The binder, an antibody Fv, covered a patch of helices and adjoining loops on a DNA-binding XRE family transcriptional regulator from an unclassified Sphingomonas. This surface mixed hydrophobic side chains with charged residues and accessible backbone. All structures and binding effects were computed rather than measured, and may be mistaken.

Target, possibly a single domain: MILIVRGATGNIAVDATAMDVRQRLGQNIRRLRRARGLAQEKFALQFGIDRTYVSGIERGARNPTVTIVQRFADALEVPIAELFAEHE

Starting design: VH: QVQLVQSGAEVKKPGASVKVSCKASGYTFTKHTLNWVRQATGQGLEWMGGMNLRSGIKGYAQKFQGRVTMTTNTAISTAYMELSSLRSEDTAVYYCVRRGYVYSSGRISSWLDPWGQGTLVTVSS VL: QSVLTQPPSASGTPGQRVTISCSGSSSNIGRYGVSWYQQLPGTAPKLLIYSNNKRPSGVPDRFSGSKSGTSASLAIGGLQSEDEADYYCAAGIGGLIISWVFGGGTRLTVL

A model of the two together, with the target as the first chain:
């Protein structure tokens, strides 16, 4: 999705890649969870968070706080930056 | 130098509890995972459980669930393992051990280093 | 009951190369790799090989490790009398807290 930002000389197209940060976070959490052999339900139980919330984050439907993102990084034992890394 | 120094040997009667301490030095205690492993005389190694101090998440081997409790006092960089309802088959050397971990290129690698010197717990009538 | 299978014993003469096998599964060796531990009598285990084939500082290069699929191997070249010990392979199993399984141990005798 491309955002159109109005400027003094007209519309400026802005790449919406930055607005997909929730999808990137969700994809990385899912990838790291699967690397540990954990189904979503078992991950939620061990992490201590509601399964529906985990599902929503993985789908990009939730916008968790930075503090919640840090908790995921701690549990998955990666630098917080890895949760936003680009992977094809 | 990274070290784990454990409390001294203990003799207990069946049904009692034991609490073994493990004091860490030479690394940032709260940024690592610590594990407990035991070894009965002349036997192999058996994992009991671990605690991720970054997250506070704990995991226990099913065999010990309900009997083992792992706690920490971060002010003094010390971890504790308490085993309750002791039986003669719990006679073993108990080790604390730090878990090494690296994540690279989508792969996880993990190992156990360093080990504490061990704590002999003898359970006898 | 060991999840990782090791031979119970191995032997060699000084100067020989000895290999100790470790057989596991995709849920352990195939997931987090393998590490090897040397245990001298009356002492704590000591890390010998991590990440399948890497040596920590202070471990002689005559110790080497390898992994192929769900099997791993420790090789000790230039065997010395001080290598007489018990050797364990270990692997992590999935979870937020990685749980651990060990081989049953291999008692190495230097003849």
């Amino acid at each position: 999705m491309i955002l159109i930002v109005r400027g003094a000389t007209g519309n400026i197209a802005v790449d919406a890649t930055a607005m997909d940060v929730r999808q990137r976070l969700g994809q990385n959490i899912r990838r790291l969870r699967r690397a540990r052999g954990l189904a979503q339900e078992k991950f939620a139980l061990q992490f201590g968070i509601d399964r529906t919330y985990v599902s929503g984050i993985e789908r990009g439907a939730r916008n968790p706080t930075v503090t919640i993102v840090q908790r995921f990084a701690d549990a998955l034992e990666v630098p917080i930056a890895e949760l936003f890394a680009e992977h094809e | 130098q990274v070290q784990l120094v454990q409390s001294g040997a203990e003799v207990k009667k069946p049904g009692a509890s034991v609490k073994v301490s493990c004091k860490a030095s030479g690394y940032t205690f709260t940024k690592h995972t610590l594990n407990w492993v035991r070894q009965a005389t002349g036997q192999g190694l058996e994992w009991m459980g671990g605690m991720n101090l970054r997250s506070g998440i704990k995991g226990y081997a099913q065999k010990f669930q309900g009997r083992v409790t792992m706690t920490t006092n971060t002010a003094i960089s010390t971890a504790y393992m308490e085993l309750s309802s002791l039986r003669s088959e719990d006679t073993a050397v108990y080790y604390c051990v730090r878990r090494g971990y690296v994540y690279s290129s989508g792969r996880i690698s993990s190992w156990l280093d360093p080990w504490g010197q061990g704590t002999l717990v003898t359970v006898s009538s | 009951q060991s999840v990782l299978t090791q031979p119970p014993s191995a032997s060699g003469t000084p100067g020989q190369r000895v290999t100790i096998s470790c057989s596991g599964s995709s849920s352990n060796i195939g997931r987090y790799g393998v590490s090897w531990y040397q245990q001298l009598p009356g002492t704590a285990p000591k890390l010998l090989i991590y990440s399948n084939n890497k040596r920590p500082s202070g471990v002689p290069d005559r110790f080497s490790g390898s992994k192929s699929g769900t099997s791993a191997s420790l090789a000790i070249g230039g065997l010395q009398s001080e290598d007489e010990a018990d050797y364990y392979c270990a692997a992590g199993i999935g979870g937020l807290i990685i749980s651990w399984v060990f081989g049953g141990g291999t008692r190495l005798t230097v003849l």

Heavy- and light-chain residues carry the prefixes H: and L:, target residues carry none, and numbering is sequential along each chain. Initially, CDR-H2 lay against D74, A75 and F47, while H:T33 and H:R99 engaged E77. The light chain met the stretch around R36, with L:L96 nestled among L38, F43, Q46, F47 and A75. Each candidate was built on and compared with the incumbent, the best design so far.

H:I57L, in CDR-H2, gave no appreciable change in predicted binding. Isoleucine had packed against F47 and A75, whereas leucine reached only A75. Elsewhere, H:Y103 lost V78 and E82, while H:I108 gained A35 and R36. These shifts may have offset one another, and the starting design remained the incumbent.

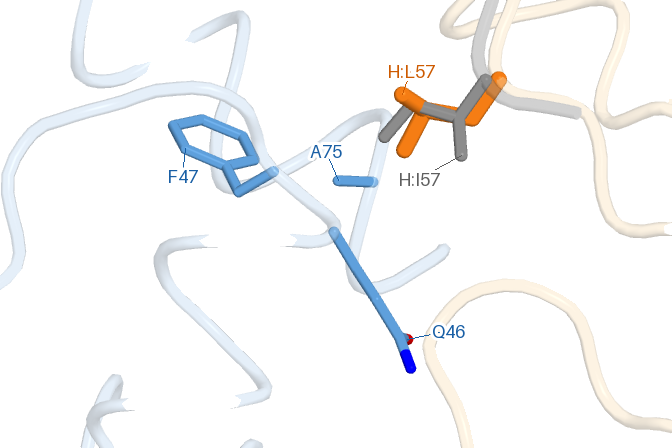
H:I57L is shown with Q46, F47 and A75, with the old side chain gray, the new one orange and target residues blue, as in all close-ups. Throughout, dashed lines are the polar contacts of just the one model drawn; the text follows the consensus of the predictions, so the two can differ.

The L:G95L candidate was set against the incumbent, and its predicted binding was far inferior. This CDR-L3 glycine had hydrogen-bonded to R36 through its backbone; with leucine, no reliable binding mode emerged. Glycine permits close approach and unusual backbone angles, either of which a side chain could have compromised.

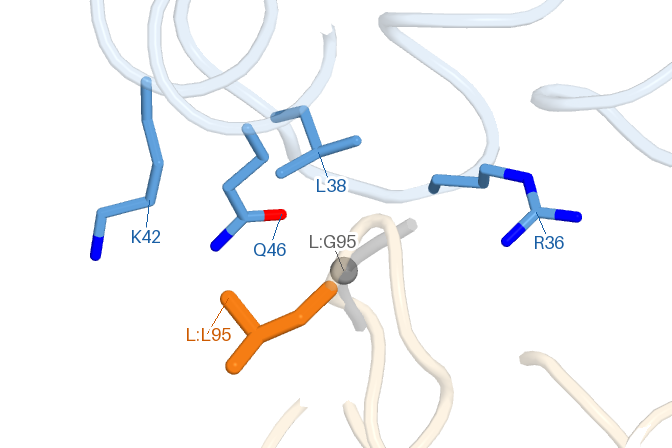
L:G95L is shown with R36, L38, K42 and Q46.

With H:Y103R in CDR-H3, the binder was predicted to underperform the incumbent. Tyrosine had packed against L32, V78 and E82 and hydrogen-bonded to E82. Arginine kept only V78, although H:Y101 gained a bond to the E77 backbone. A flexible, charged chain probably covered this partly hydrophobic patch less well than a ring.

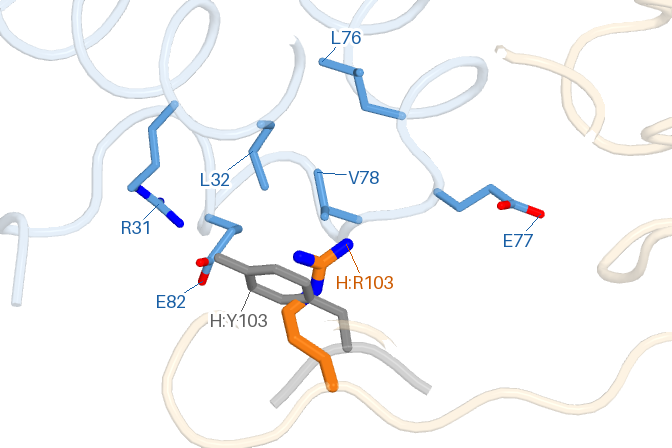
H:Y103R is shown with target residues R31, L32, L76, E77, V78 and E82.

The next candidate combined L:G95I and L:L96F, and its computed affinity fell far below the incumbent's. The original pair had supplied backbone hydrogen bonds to R36 and Q46, along with the leucine's extensive hydrophobic packing. The bulkier pair could not be placed on the target with confidence. Crowding was plausible, but the two effects could not be separated.

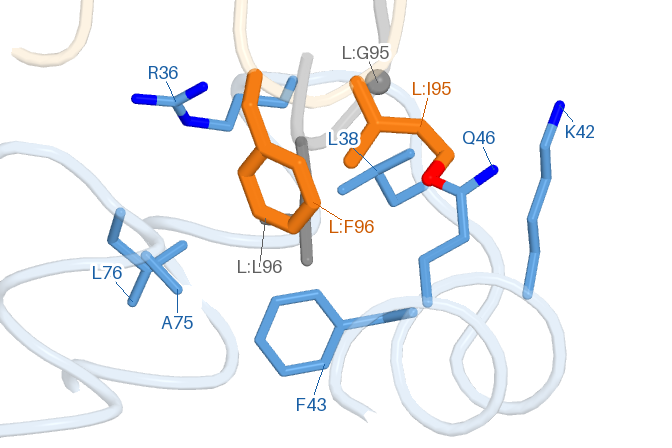
L:G95I and L:L96F are shown with R36, L38, K42, F43, Q46, A75 and L76.

The candidate carrying H:Y103H and L:R31G was expected to gain affinity, and became the incumbent. Histidine retained L32 and V78, exchanging the E82 contacts for hydrogen bonds to the backbone of L76 and E77. In CDR-L1, L:R31 had bonded to the A35 backbone and packed against R36, whereas glycine made no lasting contact. H:I108 now formed a backbone-to-backbone bond with A35 and packed against R36, and L:Y32 bonded to the G37 backbone. H:R54 lost its D74 salt bridge and its bond to V78. This comparison alone could not assign credit to either replacement.

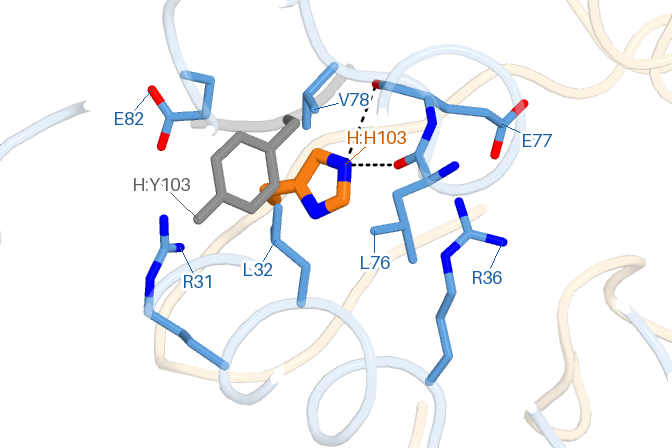
H:Y103H is shown with target residues R31, L32, R36, L76, E77, V78 and E82.

H:S55Y, in CDR-H2, gave a far worse binder in the prediction. Serine had sat against D74 and A75, and the tyrosine candidate had no dependable docked position. The large ring probably lacked room against this helix.

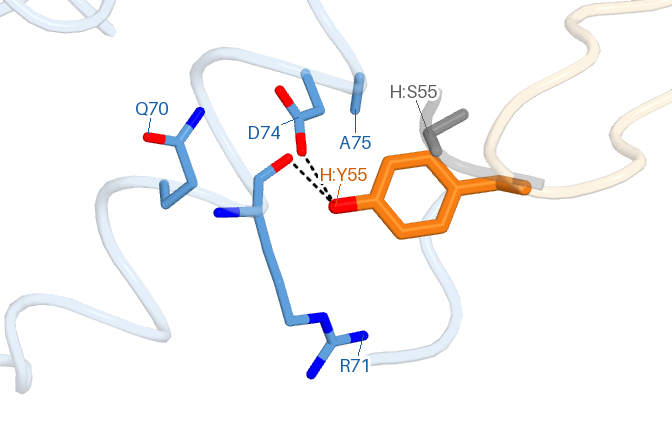
H:S55Y is shown with Q70, R71, D74 and A75.

When H:Y101R and L:G95I were tested together, modelled binding was far inferior to the incumbent's. H:Y101 had packed against E77 and bonded to its backbone, while L:G95 had held R36. No credible complex resulted. Enlarging the glycine might have sufficed to cause this, leaving the arginine's own effect unknown.

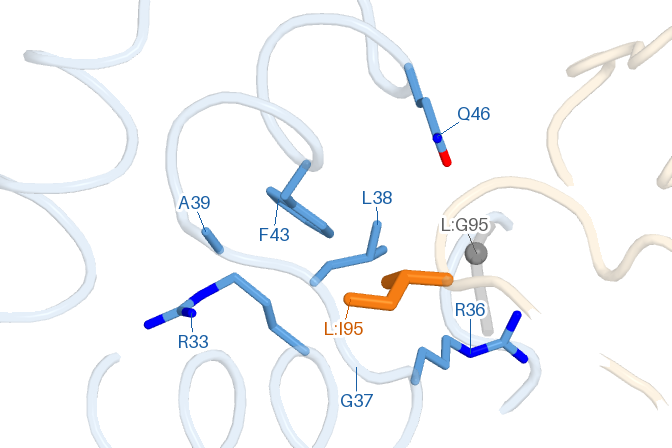
L:G95I, laid onto the earlier design's pose, is shown with R36, G37, L38, F43 and Q46.

With L:G95M alone, the modelled binder appeared to fall far short of the incumbent. The glycine's backbone bonds to R36 again gave way to an uncertain placement. Even a flexible, unbranched side chain was poorly tolerated, suggesting that the position needed glycine's small size or backbone freedom.

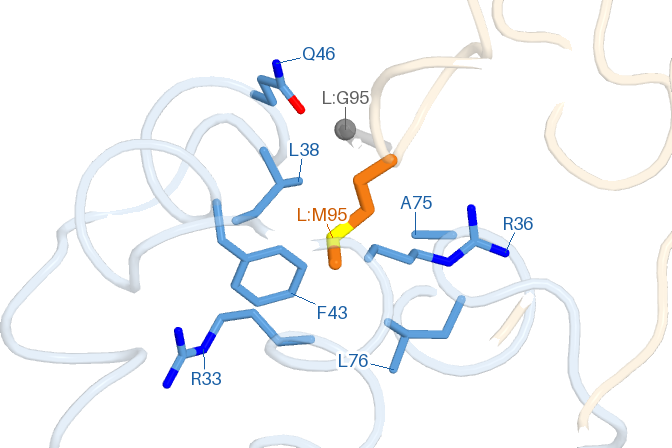
L:G95M is shown with R33, R36, L38, F43 and Q46.

For H:R54P, predicted affinity dropped sharply relative to the incumbent. The arginine had only packed against D74 at this stage, yet proline left the binding mode unresolved. Proline restricts the backbone and lacks an amide hydrogen, so it may have distorted CDR-H2.

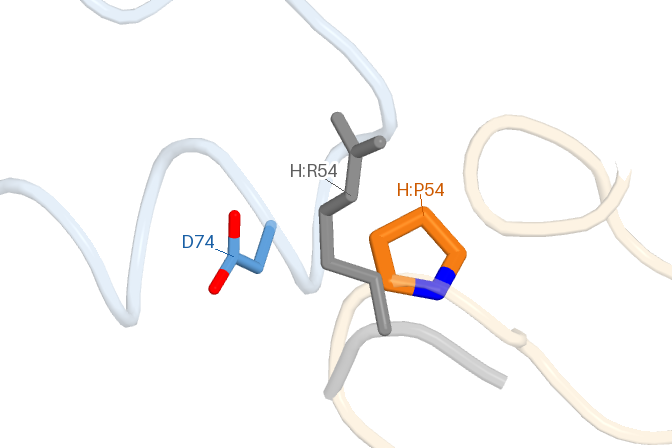
H:R54P is shown with D74.

The H:H103Y candidate was predicted to gain affinity, and became the incumbent. The restored tyrosine kept histidine's contacts with L32, V78 and the L76 backbone, and gave up the E77 bond. It added packing against A35 and R36 and a hydrogen bond to R36, although L:Y32 lost contacts with R36 and G37. The longer ring apparently bridged the two sides of the site better. Since only L:R31G now distinguished this design from the start, that replacement accounted for the net gain, perhaps by removing a positive charge beside R36 and making room for CDR-H3.

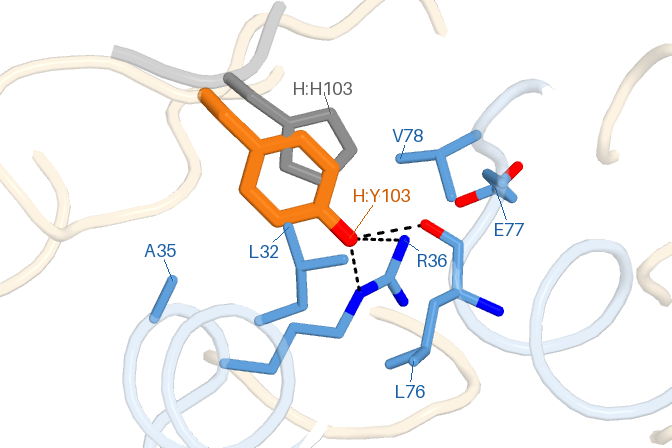
H:H103Y is shown with L32, A35, R36, L76, E77 and V78.

H:R107Q, in CDR-H3, yielded a much weaker predicted binder. Arginine had only grazed R34, A35 and G37, and glutamine made no persistent contact. Although L:Y32 regained R36, H:Y103 lost its V78 packing and its bonds to R36 and L76. The arginine's slight direct contacts did not explain so large a loss; it may have helped position the loop.

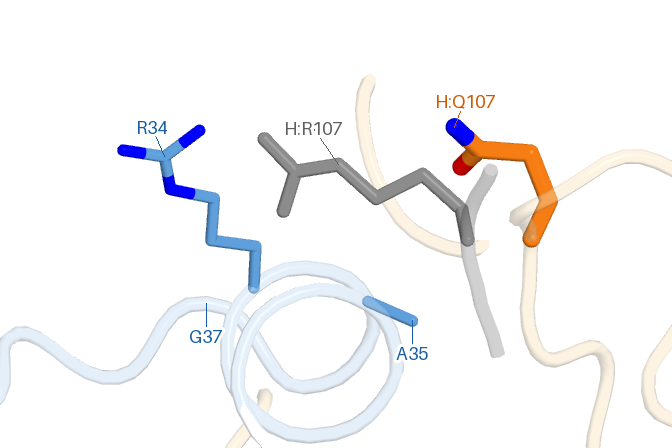
H:R107Q is shown with R34, A35 and G37.

The H:S55H candidate was compared with the incumbent, and its computed binding was far inferior. Histidine kept serine's contacts with D74 and A75 and added F47. However, H:I57 lost F47, H:Y101 lost its E77 backbone bond, and H:Y103 lost A35 while touching E82. As with tyrosine, a ring here seemed too large, in this case disturbing other contacts despite making more of its own.

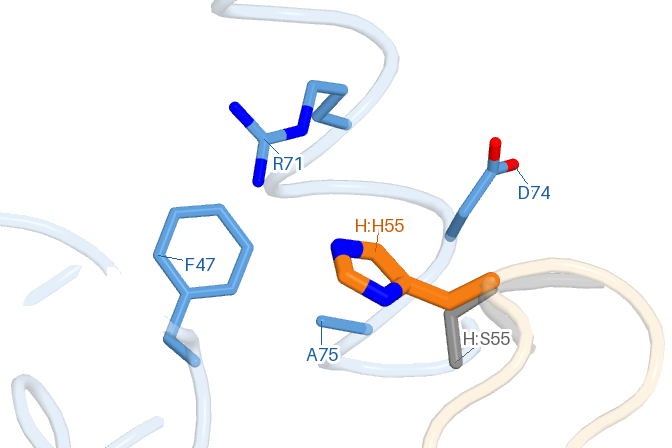
H:S55H is shown with F47, R71, D74 and A75.

With H:R99T and H:Y103D in place, the binder was predicted to trail the incumbent by a wide margin. H:R99 had formed a salt bridge with E77, despite lying near the like-charged R36, and H:Y103 had spanned the patch from L32 to V78. No trustworthy arrangement was found for the candidate. Losing the charge pair or substituting a short acid for the ring could each have contributed.

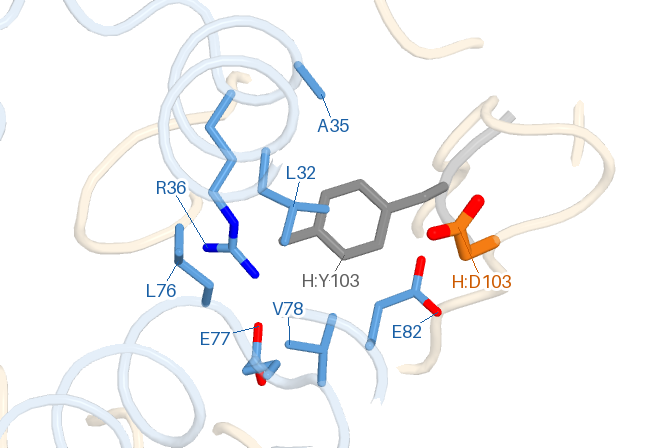
H:Y103D, laid onto the earlier design's pose, is shown with L32, A35, R36, L76, E77 and V78.

For L:Y32F, in CDR-L1, computed affinity increased, and the candidate became the incumbent. Tyrosine had merely brushed A35, R36 and G37, whereas phenylalanine packed against R36 and G37. H:R107 also gained a hydrogen bond to the R34 backbone. Removing a hydroxyl that had no steady partner on the target probably let the ring settle closer.

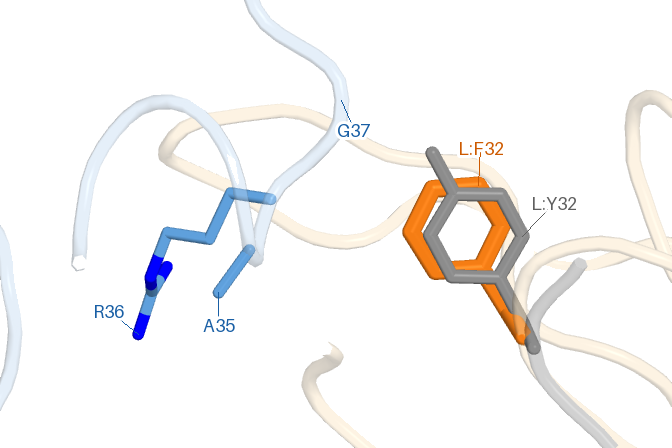
L:Y32F is shown with A35, R36 and G37.

The candidate with L:F32R and L:I97L was expected to lose much of the incumbent's affinity. Arginine made only glancing contact where phenylalanine had packed, and leucine lost the isoleucine's marginal contact with Q46. H:R107 lost its R34 bond, while H:R54 gained packing against E77. Repulsion from R36 was a plausible cause, although neither replacement was tested alone.

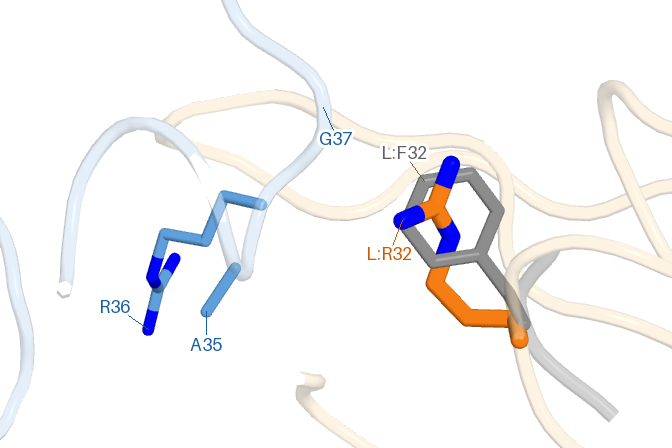
L:F32R is shown with A35, R36 and G37.

H:Y103N produced a far poorer binder by prediction. Asparagine scarcely reached L32 and V78 and made neither of tyrosine's hydrogen bonds. H:I108 gained packing against A35, but H:S55 lost A75, and H:Y101 and H:R107 lost their bonds to the target backbone. The short polar side chain seemed unable to fill the site or steady the surrounding loops.

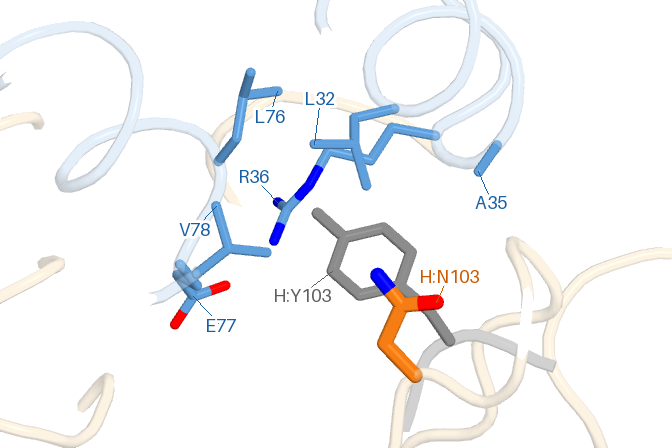
H:Y103N is shown with L32, A35, R36, L76, E77 and V78.

The best design overall carried L:R31G and L:Y32F. Its interface was modelled with confidence, and it was predicted to bind far better than the start.

Final design: VH: QVQLVQSGAEVKKPGASVKVSCKASGYTFTKHTLNWVRQATGQGLEWMGGMNLRSGIKGYAQKFQGRVTMTTNTAISTAYMELSSLRSEDTAVYYCVRRGYVYSSGRISSWLDPWGQGTLVTVSS VL: QSVLTQPPSASGTPGQRVTISCSGSSSNIGGFGVSWYQQLPGTAPKLLIYSNNKRPSGVPDRFSGSKSGTSASLAIGGLQSEDEADYYCAAGIGGLIISWVFGGGTRLTVL

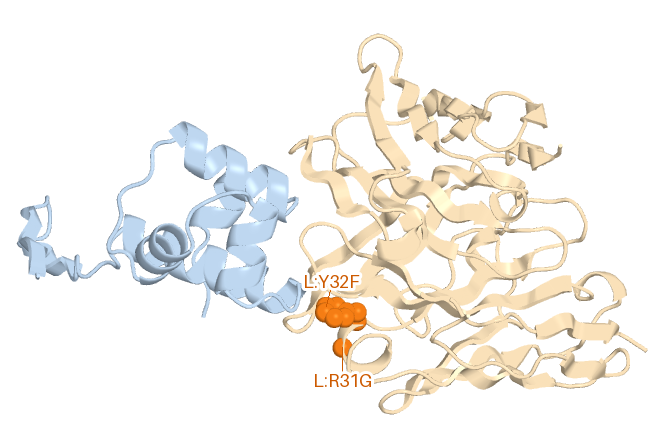
The final complex is shown with the target pale blue, the binder pale orange and side chains differing from the start as orange spheres.

Overall, the predictions favored a binder that gripped R36 and its neighboring backbone from several sides. This called for glycine at L:95, tyrosine at H:103 reaching across L32, A35, R36 and V78, and phenylalanine at L:32, with glycine preferred over arginine at L:31. H:R107 and H:I108 bonded to the backbone of R34 and A35. L:L96 covered the hydrophobic patch around L38, F43 and F47, while H:T33, H:R99 and H:Y101 engaged E77, although these positions were never varied alone. Against D74 and A75, the models favored a small serine at H:55 and accepted either isoleucine or leucine at H:57. They disfavored bulk at L:95 or H:55, proline at H:54, glutamine at H:107, charged or short polar side chains at H:103, and probably positive charge in CDR-L1 beside R36.